# Editing a nanobody against a four-helix bundle

The starting design was a nanobody (VHH) set against a four-helix bundle protein from Bacteroidota, touching it with all three CDR loops and part of the framework.

Target sequence, possibly one domain of the protein: MKIDRPYEQLPVWKNLMEFVKMIYMVTSTFPPDEKEGITRKLRNSVTDIPVFIASGVSSRISIDSKPFLQQASSALMQTETLLLISMHLSIIQASEFESFQNQILVLNDELQQLIIRIDRKFN

Starting design: QVQLQESGGGLVQAGGSLRLSCAASGTLSSNADMGWYRQAPGKEREFVAAILYVGLPVYADSVKGRFTISRDNAKNTVYLQMNSLKPEDTAVYYCAVDNEDPVTREITRYWGQGTQVTVSS

A model of the two together, with the target as the first chain:
């Protein structure tokens, strides 16, 4: 029986699981020569995001949770940068990049709101 | 406009327990965080614990493992279970609500009047 973790109820978590799926779908069409290149880098960075969120909020949350959530934010920006590089290499279309960037904007807002709410408690 | 009413404070011996309650009324959004701060004599008000609107609890390091925050959404009431109390926990405990305006995204903090907790050795 699956145990539901509290962080699974976060709006950012639900949106992020779909985003990870979409990155795996798009990278499955990337050139085979990129399997150990930008495909691997994208899949590593995008999967790091929910891993850092889970690490930051898996137990009793404190000010110590903030660095983990900031690492999630950094991984999100790395994912955007790798998608931008993919567009400049003509591996994805500009319209595809813009669609991903719009999703990243929403994810980043949700993540920053969580960080701000935690931070406001201590400051 | 949000009004907060604390209860449950009092005098207890070290090692004892108390449970604080805070009922919120008024214009409370679904995106409100609820929590507790405390102020000891001669000290600045410090954060104790909060429960975010999504149900995630947040604790200060000084109370982690001893205090438990919970929320009853139907009653708009937040509870603080304080176990293993120490004389250092002696303070006025203030309920606080961080209420988010869903249109402007501005967060306004509202305070209760405070309830005294005294832990004797």
């Amino acid at each position: 029986m699956k145990i539901d973790r509290p962080y699974e109820q976060l709006p950012v978590w639900k949106n992020l699981m779909e985003f990870v799926k979409m990155i795996y779908m798009v990278t499955s069409t990337f050139p085979p020569d990129e399997k150990e290149g930008i495909t691997r880098k994208l899949r590593n960075s995008v999967t790091d995001i929910p891993v850092f969120i889970a690490s930051g909020v898996s137990s009793r949350i404190s000010i110590d949770s903030k660095p983990f959530l900031q690492q999630a934010s950094s991984a999100l920006m790395q994912t955007e940068t790798l998608l931008l590089i993919s567009m400049h290499l003509s591996i994805i279309q500009a319209s595809e990049f813009e669609s991903f960037q719009n999703q990243i904007l929403v994810l980043n807002d949700e993540l920053q709101q969580l960080i701000i709410r935690i931070d406001r408690k201590f400051n | 406009q949000v009004q907060l009413q604390e209860s449950g404070g009092g005098l207890v011996q070290a090692g004892g327990s108390l449970r604080l309650s805070c009922a919120a009324s008024g214009t409370l959004s679904s995106n409100a965080d609820m929590g507790w701060y405390r102020q000891a004599p001669g000290k600045e008000r410090e954060f104790v614990a909060a429960i975010l609107y999504v149900g995630l609890p947040v604790y200060a390091d000084s109370v982690k493992g001893r205090f438990t925050i919970s929320r009853d959404n139907a009653k708009n009431t937040v509870y603080l279970q304080m176990n293993s109390l120490k004389p250092e926990d002696t303070a006025v405990y203030y309920c606080a609500v961080d209420n988010e305006d869903p249109v402007t995204r501005e967060i306004t903090r509202y305070w209760g009047q405070g309830t005294q907790v005294t832990v004797s050795s």

Structures and outcomes alike were computed rather than measured, so every verdict on binding was a prediction from a modeled interface. Numbering is sequential along each chain and follows no antibody scheme.

The binder centered on a positively charged stretch of target helix. Its D33 formed salt bridges with target R117 and K121, its D98 with K121, and its E100 with R117. Binder Y37, F47 and A50 also surrounded that lysine, while CDR2 lay against target P6, L10, R60, I61 and F122. Each round edited the best design so far, called the parent sequence.

## Round 1: E100Y+I107L

E100Y+I107L, both in CDR3, was predicted to bind better than the start. Binder position 100 gave up its salt bridge to target R117 and instead laid a ring against Q113 and R117. At 107, isoleucine had only grazed target R120, whereas leucine reached I116, R117 and R120.

Broader coverage of the helix probably outweighed the lost charge pair, though neither edit could be credited alone. Both were carried forward.

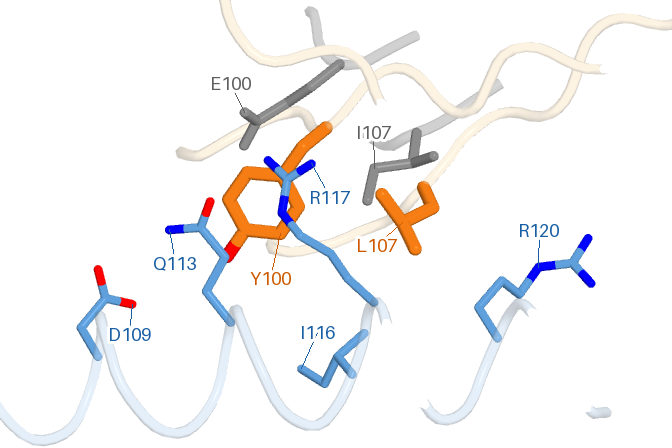
I107L and E100Y near target D109, Q113, I116, R117 and R120, with old side chains gray, new ones orange and target residues blue. In every panel, a dashed line is a polar contact in that particular model; the description keeps to bonds found in a majority of the models.

## Round 2: D33E+L56G

D33E+L56G ranked far worse than the parent sequence and was dropped. In CDR1, D33 had paired with target R117 and K121, and in CDR2, L56 had covered target P6, L10 and I61. The variant could not be placed reliably, leaving its contacts unknown. Glutamate kept the charge but may have held it too far out, while glycine removed a nonpolar side chain altogether.

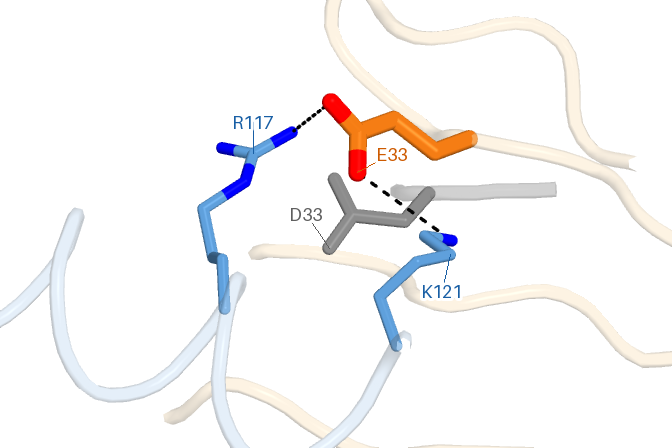
D33E beside target R117 and K121.

## Round 3: Y53W+N99V

The calculation favored Y53W+N99V. In CDR2, Y53 had rested against target Q113 and R117, hydrogen-bonding to the glutamine. Tryptophan lost that bond but kept both neighbors and added target L114, a suitable partner for a large nonpolar ring.

Binder position 99, in CDR3, made no consistent contact before or after. Tryptophan was therefore the likelier contributor, although valine might have influenced the loop's shape. Both edits joined the parent sequence.

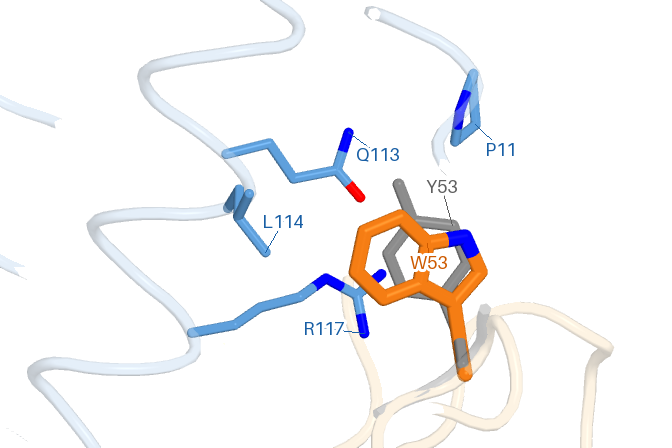
Y53W with target P11, Q113, L114 and R117.

## Round 4: N31F+V58S

N31F+V58S was predicted to bind worse and was not kept. Binder position 31, in CDR1, retained its backbone hydrogen bond to target R117. In CDR2, serine at 58 still touched target I61 and F122 and added a hydrogen bond to the I61 backbone.

A small polar group may have suited those nonpolar neighbors poorly. Contacts also shifted elsewhere: binder W53 exchanged target L114 for L10, and binder Y37 stopped leaning on target K121.

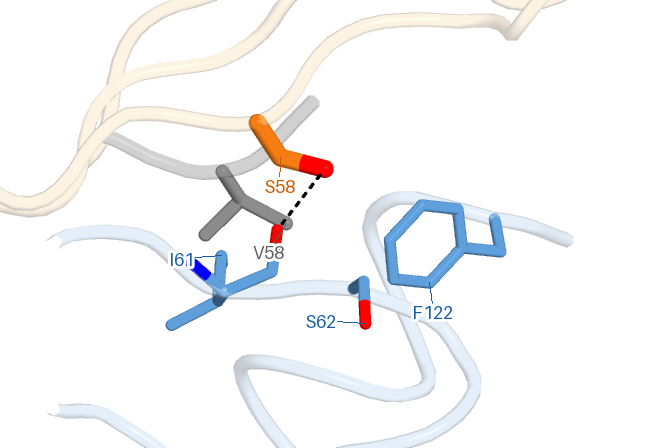
V58S near target I61, S62 and F122.

## Round 5: P57M+L107Y

P57M+L107Y was disfavored by the calculation, so the parent sequence stood. With methionine at 57, CDR2 lost a backbone-to-backbone hydrogen bond to target I61, perhaps because proline's rigid ring had positioned the chain. Tyrosine at 107 met only target R120, giving up leucine's contacts with I116 and R117. The larger side chain thus reached less of the helix, and either loss could have mattered.

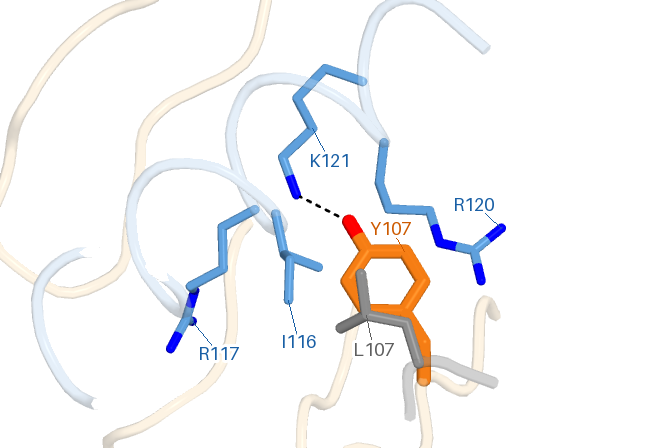
L107Y alongside target I116, R117, R120 and K121.

## Round 6: D33A+L52S

D33A+L52S was predicted to bind far worse and was discarded. No dependable binding arrangement emerged. Alanine could not supply the salt bridges from binder D33 to target R117 and K121, a plausible cause. However, L52 in CDR2 had sat lightly among target I61, L114, R117, I118 and K121, and serine may have left a gap there.

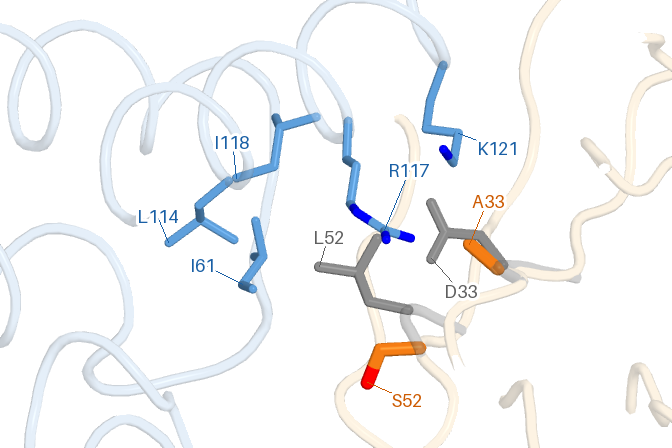
D33A and L52S laid onto the parent sequence's pose, with target I61, L114, R117, I118 and K121.

## Round 7: P57M+V58Y

P57M+V58Y ranked worse, and neither edit was retained. Tyrosine at 58 kept valine's contacts with target I61 and F122 and extended to I118. Methionine at 57 again lacked the backbone bond to I61, and binder W53 lost touch with target L114. The shared P57M edit might explain both this result and round 5, but it was never tested alone.

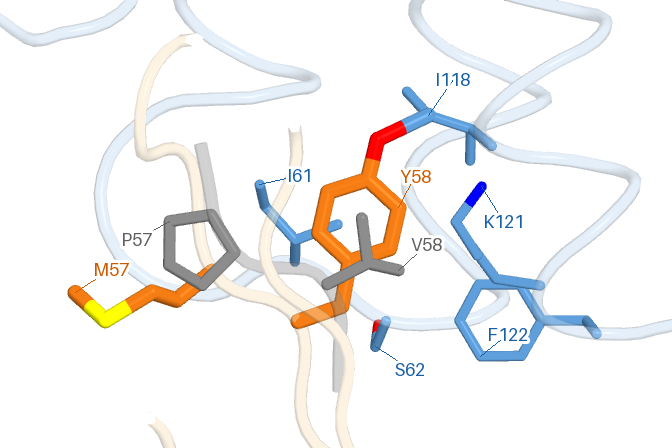
V58Y and P57M near target I61, S62, I118, K121 and F122.

## Round 8: V54M+V58L

V54M+V58L, both in CDR2, ranked better. Methionine at 54 touched target P11, just as valine had. Leucine at 58 kept target I61 and F122 and added S62 and K121, while binder L52 settled against I61.

The longer aliphatic side chain seemed to fit the space between the target's loop and helix, possibly offsetting the loss of binder Y59's backbone bond to I61. Both edits passed into the parent sequence.

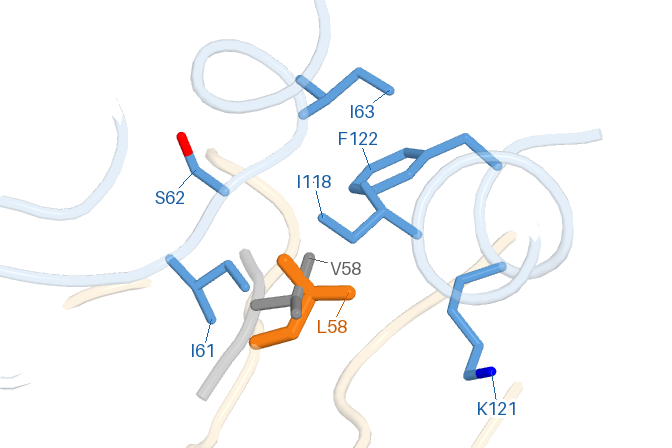
V58L among target I61, S62, I63, I118, K121 and F122.

## Round 9: L52H+Y100I

The calculation strongly disfavored L52H+Y100I, and the parent sequence was unchanged. Binder L52 had contacted target I61, and binder Y100 had covered target Q113 and R117. With no trustworthy placement of the variant, any explanation was tentative. Histidine may have been too polar for its surroundings, and isoleucine lacked the flat face that can lie along an arginine.

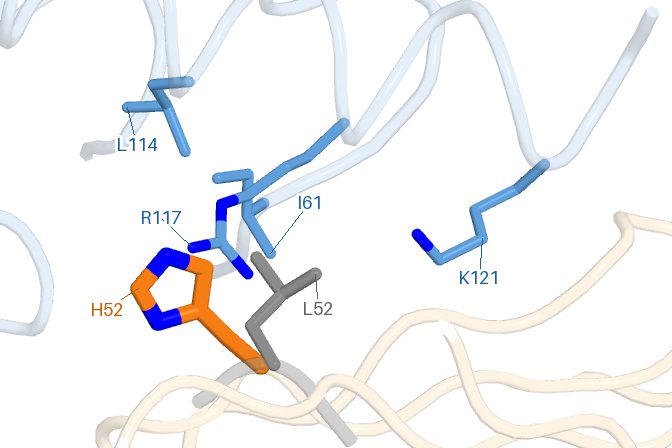
L52H with target I61, L114, R117 and K121.

## Round 10: L56F+Y100G

L56F+Y100G ranked far worse and was set aside. Phenylalanine at 56 kept target P6 and traded Q9 for V57 and I61. Glycine at 100 lost target Q113 and scarcely reached R117. Removing the tyrosine probably uncovered the helix and loosened CDR3. The bulkier residue at 56 may also have disturbed CDR2, where L52, W53 and L58 all lost contacts.

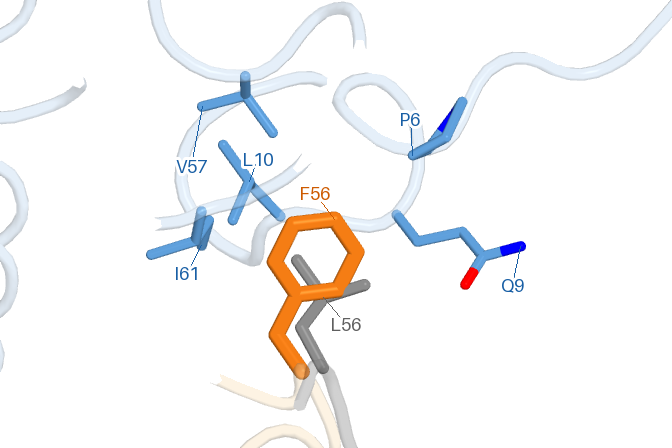
L56F near target P6, Q9, L10, V57 and I61.

## Round 11: N31F+A50W

Predicted binding was far worse for N31F+A50W, which was dropped. Binder N31 had made a backbone hydrogen bond to target R117, and A50 in CDR2 had sat against target K121. The variant gave no reliable complex. Since N31F had preserved its bond in round 4, crowding of the lysine by tryptophan was the likelier cause.

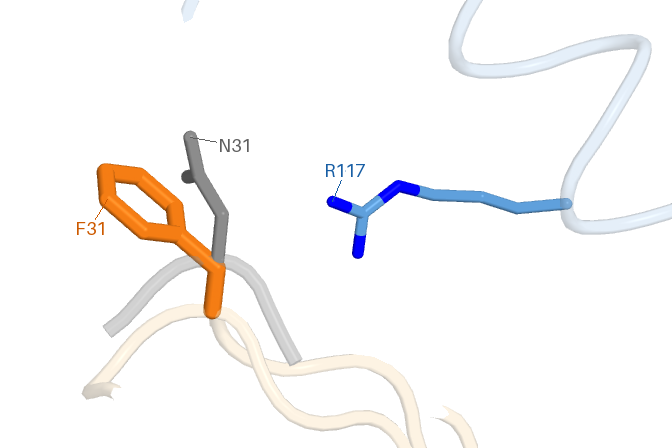
N31F beside target R117.

## Round 12: L58M+D98Q

L58M+D98Q was disfavored by the calculation and left behind. In CDR3, glutamine at 98 replaced the salt bridge to target K121 with a hydrogen bond to the R117 backbone. Binder D33 also lost its bridge to K121, and methionine at 58 exchanged target K121 and F122 for I118. Depriving the lysine of its acidic partners probably cost more than a new bridge between binder D61 and target R60 returned.

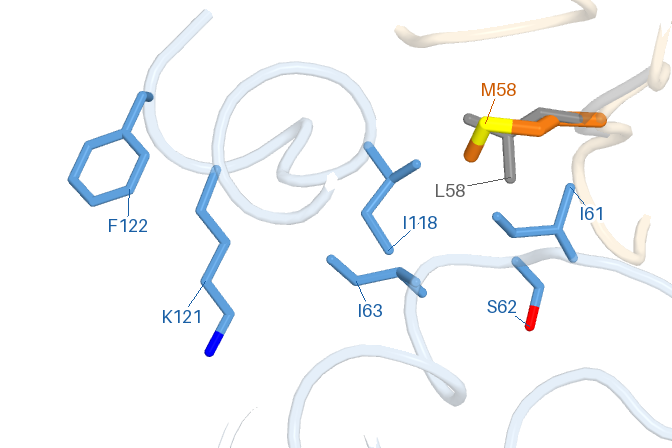
L58M among target I61, S62, I63, I118, K121 and F122.

## Round 13: A32R+L58Y

A32R+L58Y was predicted to bind worse, so neither edit was adopted. Tyrosine at 58 kept leucine's partners, added target I63 and I118, and hydrogen-bonded to the I118 backbone. Binder position 32, in CDR1, only brushed target R117 before and after, but neighboring binder N31 lost its bond to that residue.

The contacts did not clearly explain the result. An added positive charge near R117 may have been unfavorable, or the tyrosine may have been cramped.

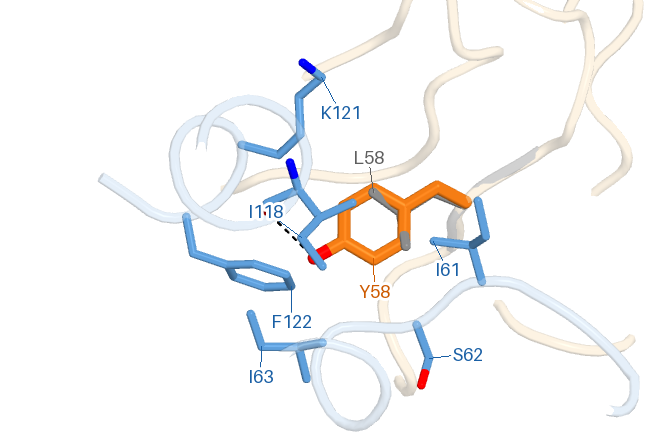
L58Y with target I61, S62, I63, I118, K121 and F122.

## Round 14: P57D+D98S

P57D+D98S ranked worse and was not carried forward. Binder position 57 made only marginal contact with target I61, whether proline or aspartate. Serine at 98, short and neutral, lost the salt bridge to target K121. Together with round 12, this suggested that the charge at 98 mattered.

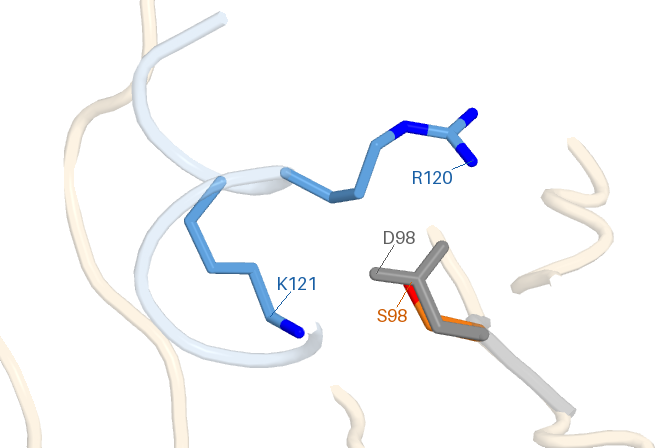
D98S near target R120 and K121.

## Round 15: D33S+Y100A

D33S+Y100A was strongly disfavored by the calculation, leaving the parent sequence in place. The edits removed both the acid that had paired with target R117 and K121 and the ring that had covered Q113 and R117. The variant could not be positioned with confidence, plausibly because R117 lost both kinds of partner at once.

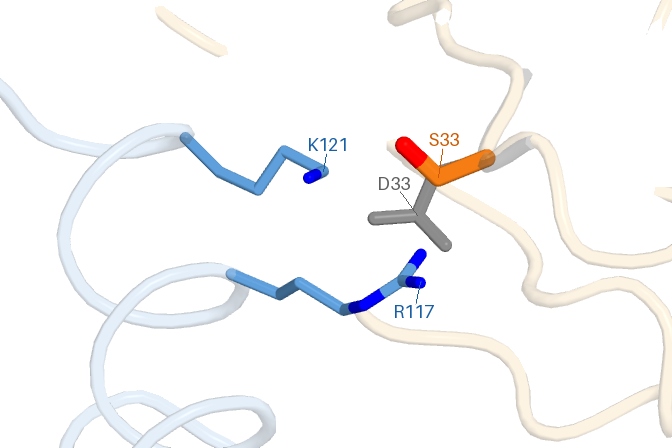
D33S laid onto the parent sequence's pose, with target R117 and K121.

## What the target wants from a binder

The best design came from round 8 and carried E100Y+I107L+Y53W+N99V+V54M+V58L. It ranked far better than the start, and its interface was predicted with confidence.

Final design: QVQLQESGGGLVQAGGSLRLSCAASGTLSSNADMGWYRQAPGKEREFVAAILWMGLPLYADSVKGRFTISRDNAKNTVYLQMNSLKPEDTAVYYCAVDVYDPVTRELTRYWGQGTQVTVSS

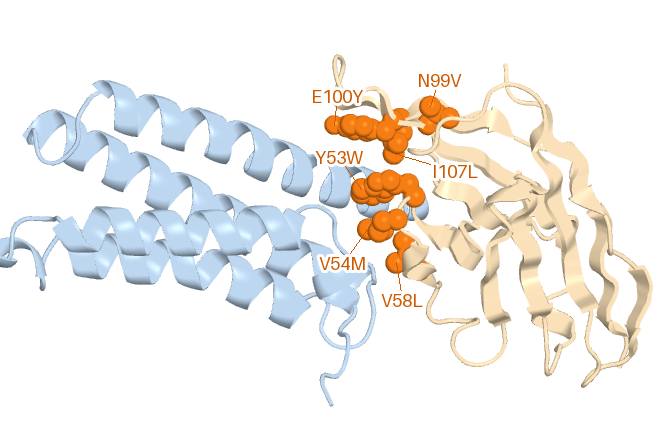
The whole final complex, with the target pale blue, the binder pale orange and side chains that differ from the start as orange spheres.

Because edits came in pairs, preferences at single positions remained inferences. The predictions favored aspartates at binder 33 and 98 to meet target K121, with D33 also engaging R117. Around these charges they favored aromatic rings at binder 53 and 100, covering target Q113 and R117, and leucine at 107, along target I116, R117 and R120. In CDR2, they favored leucine at 58, between target I61 and F122, with the leucines at 52 and 56 retained.

The calculations argued against neutralizing either aspartate, lengthening the one at 33, putting bulk at 50, removing the ring at 100 or making 52 polar. Replacing binder P57, or placing tyrosine at 58 or 107, also accompanied worse rankings. Overall, the predictions favored well-placed acids surrounded by nonpolar side chains sized to fit.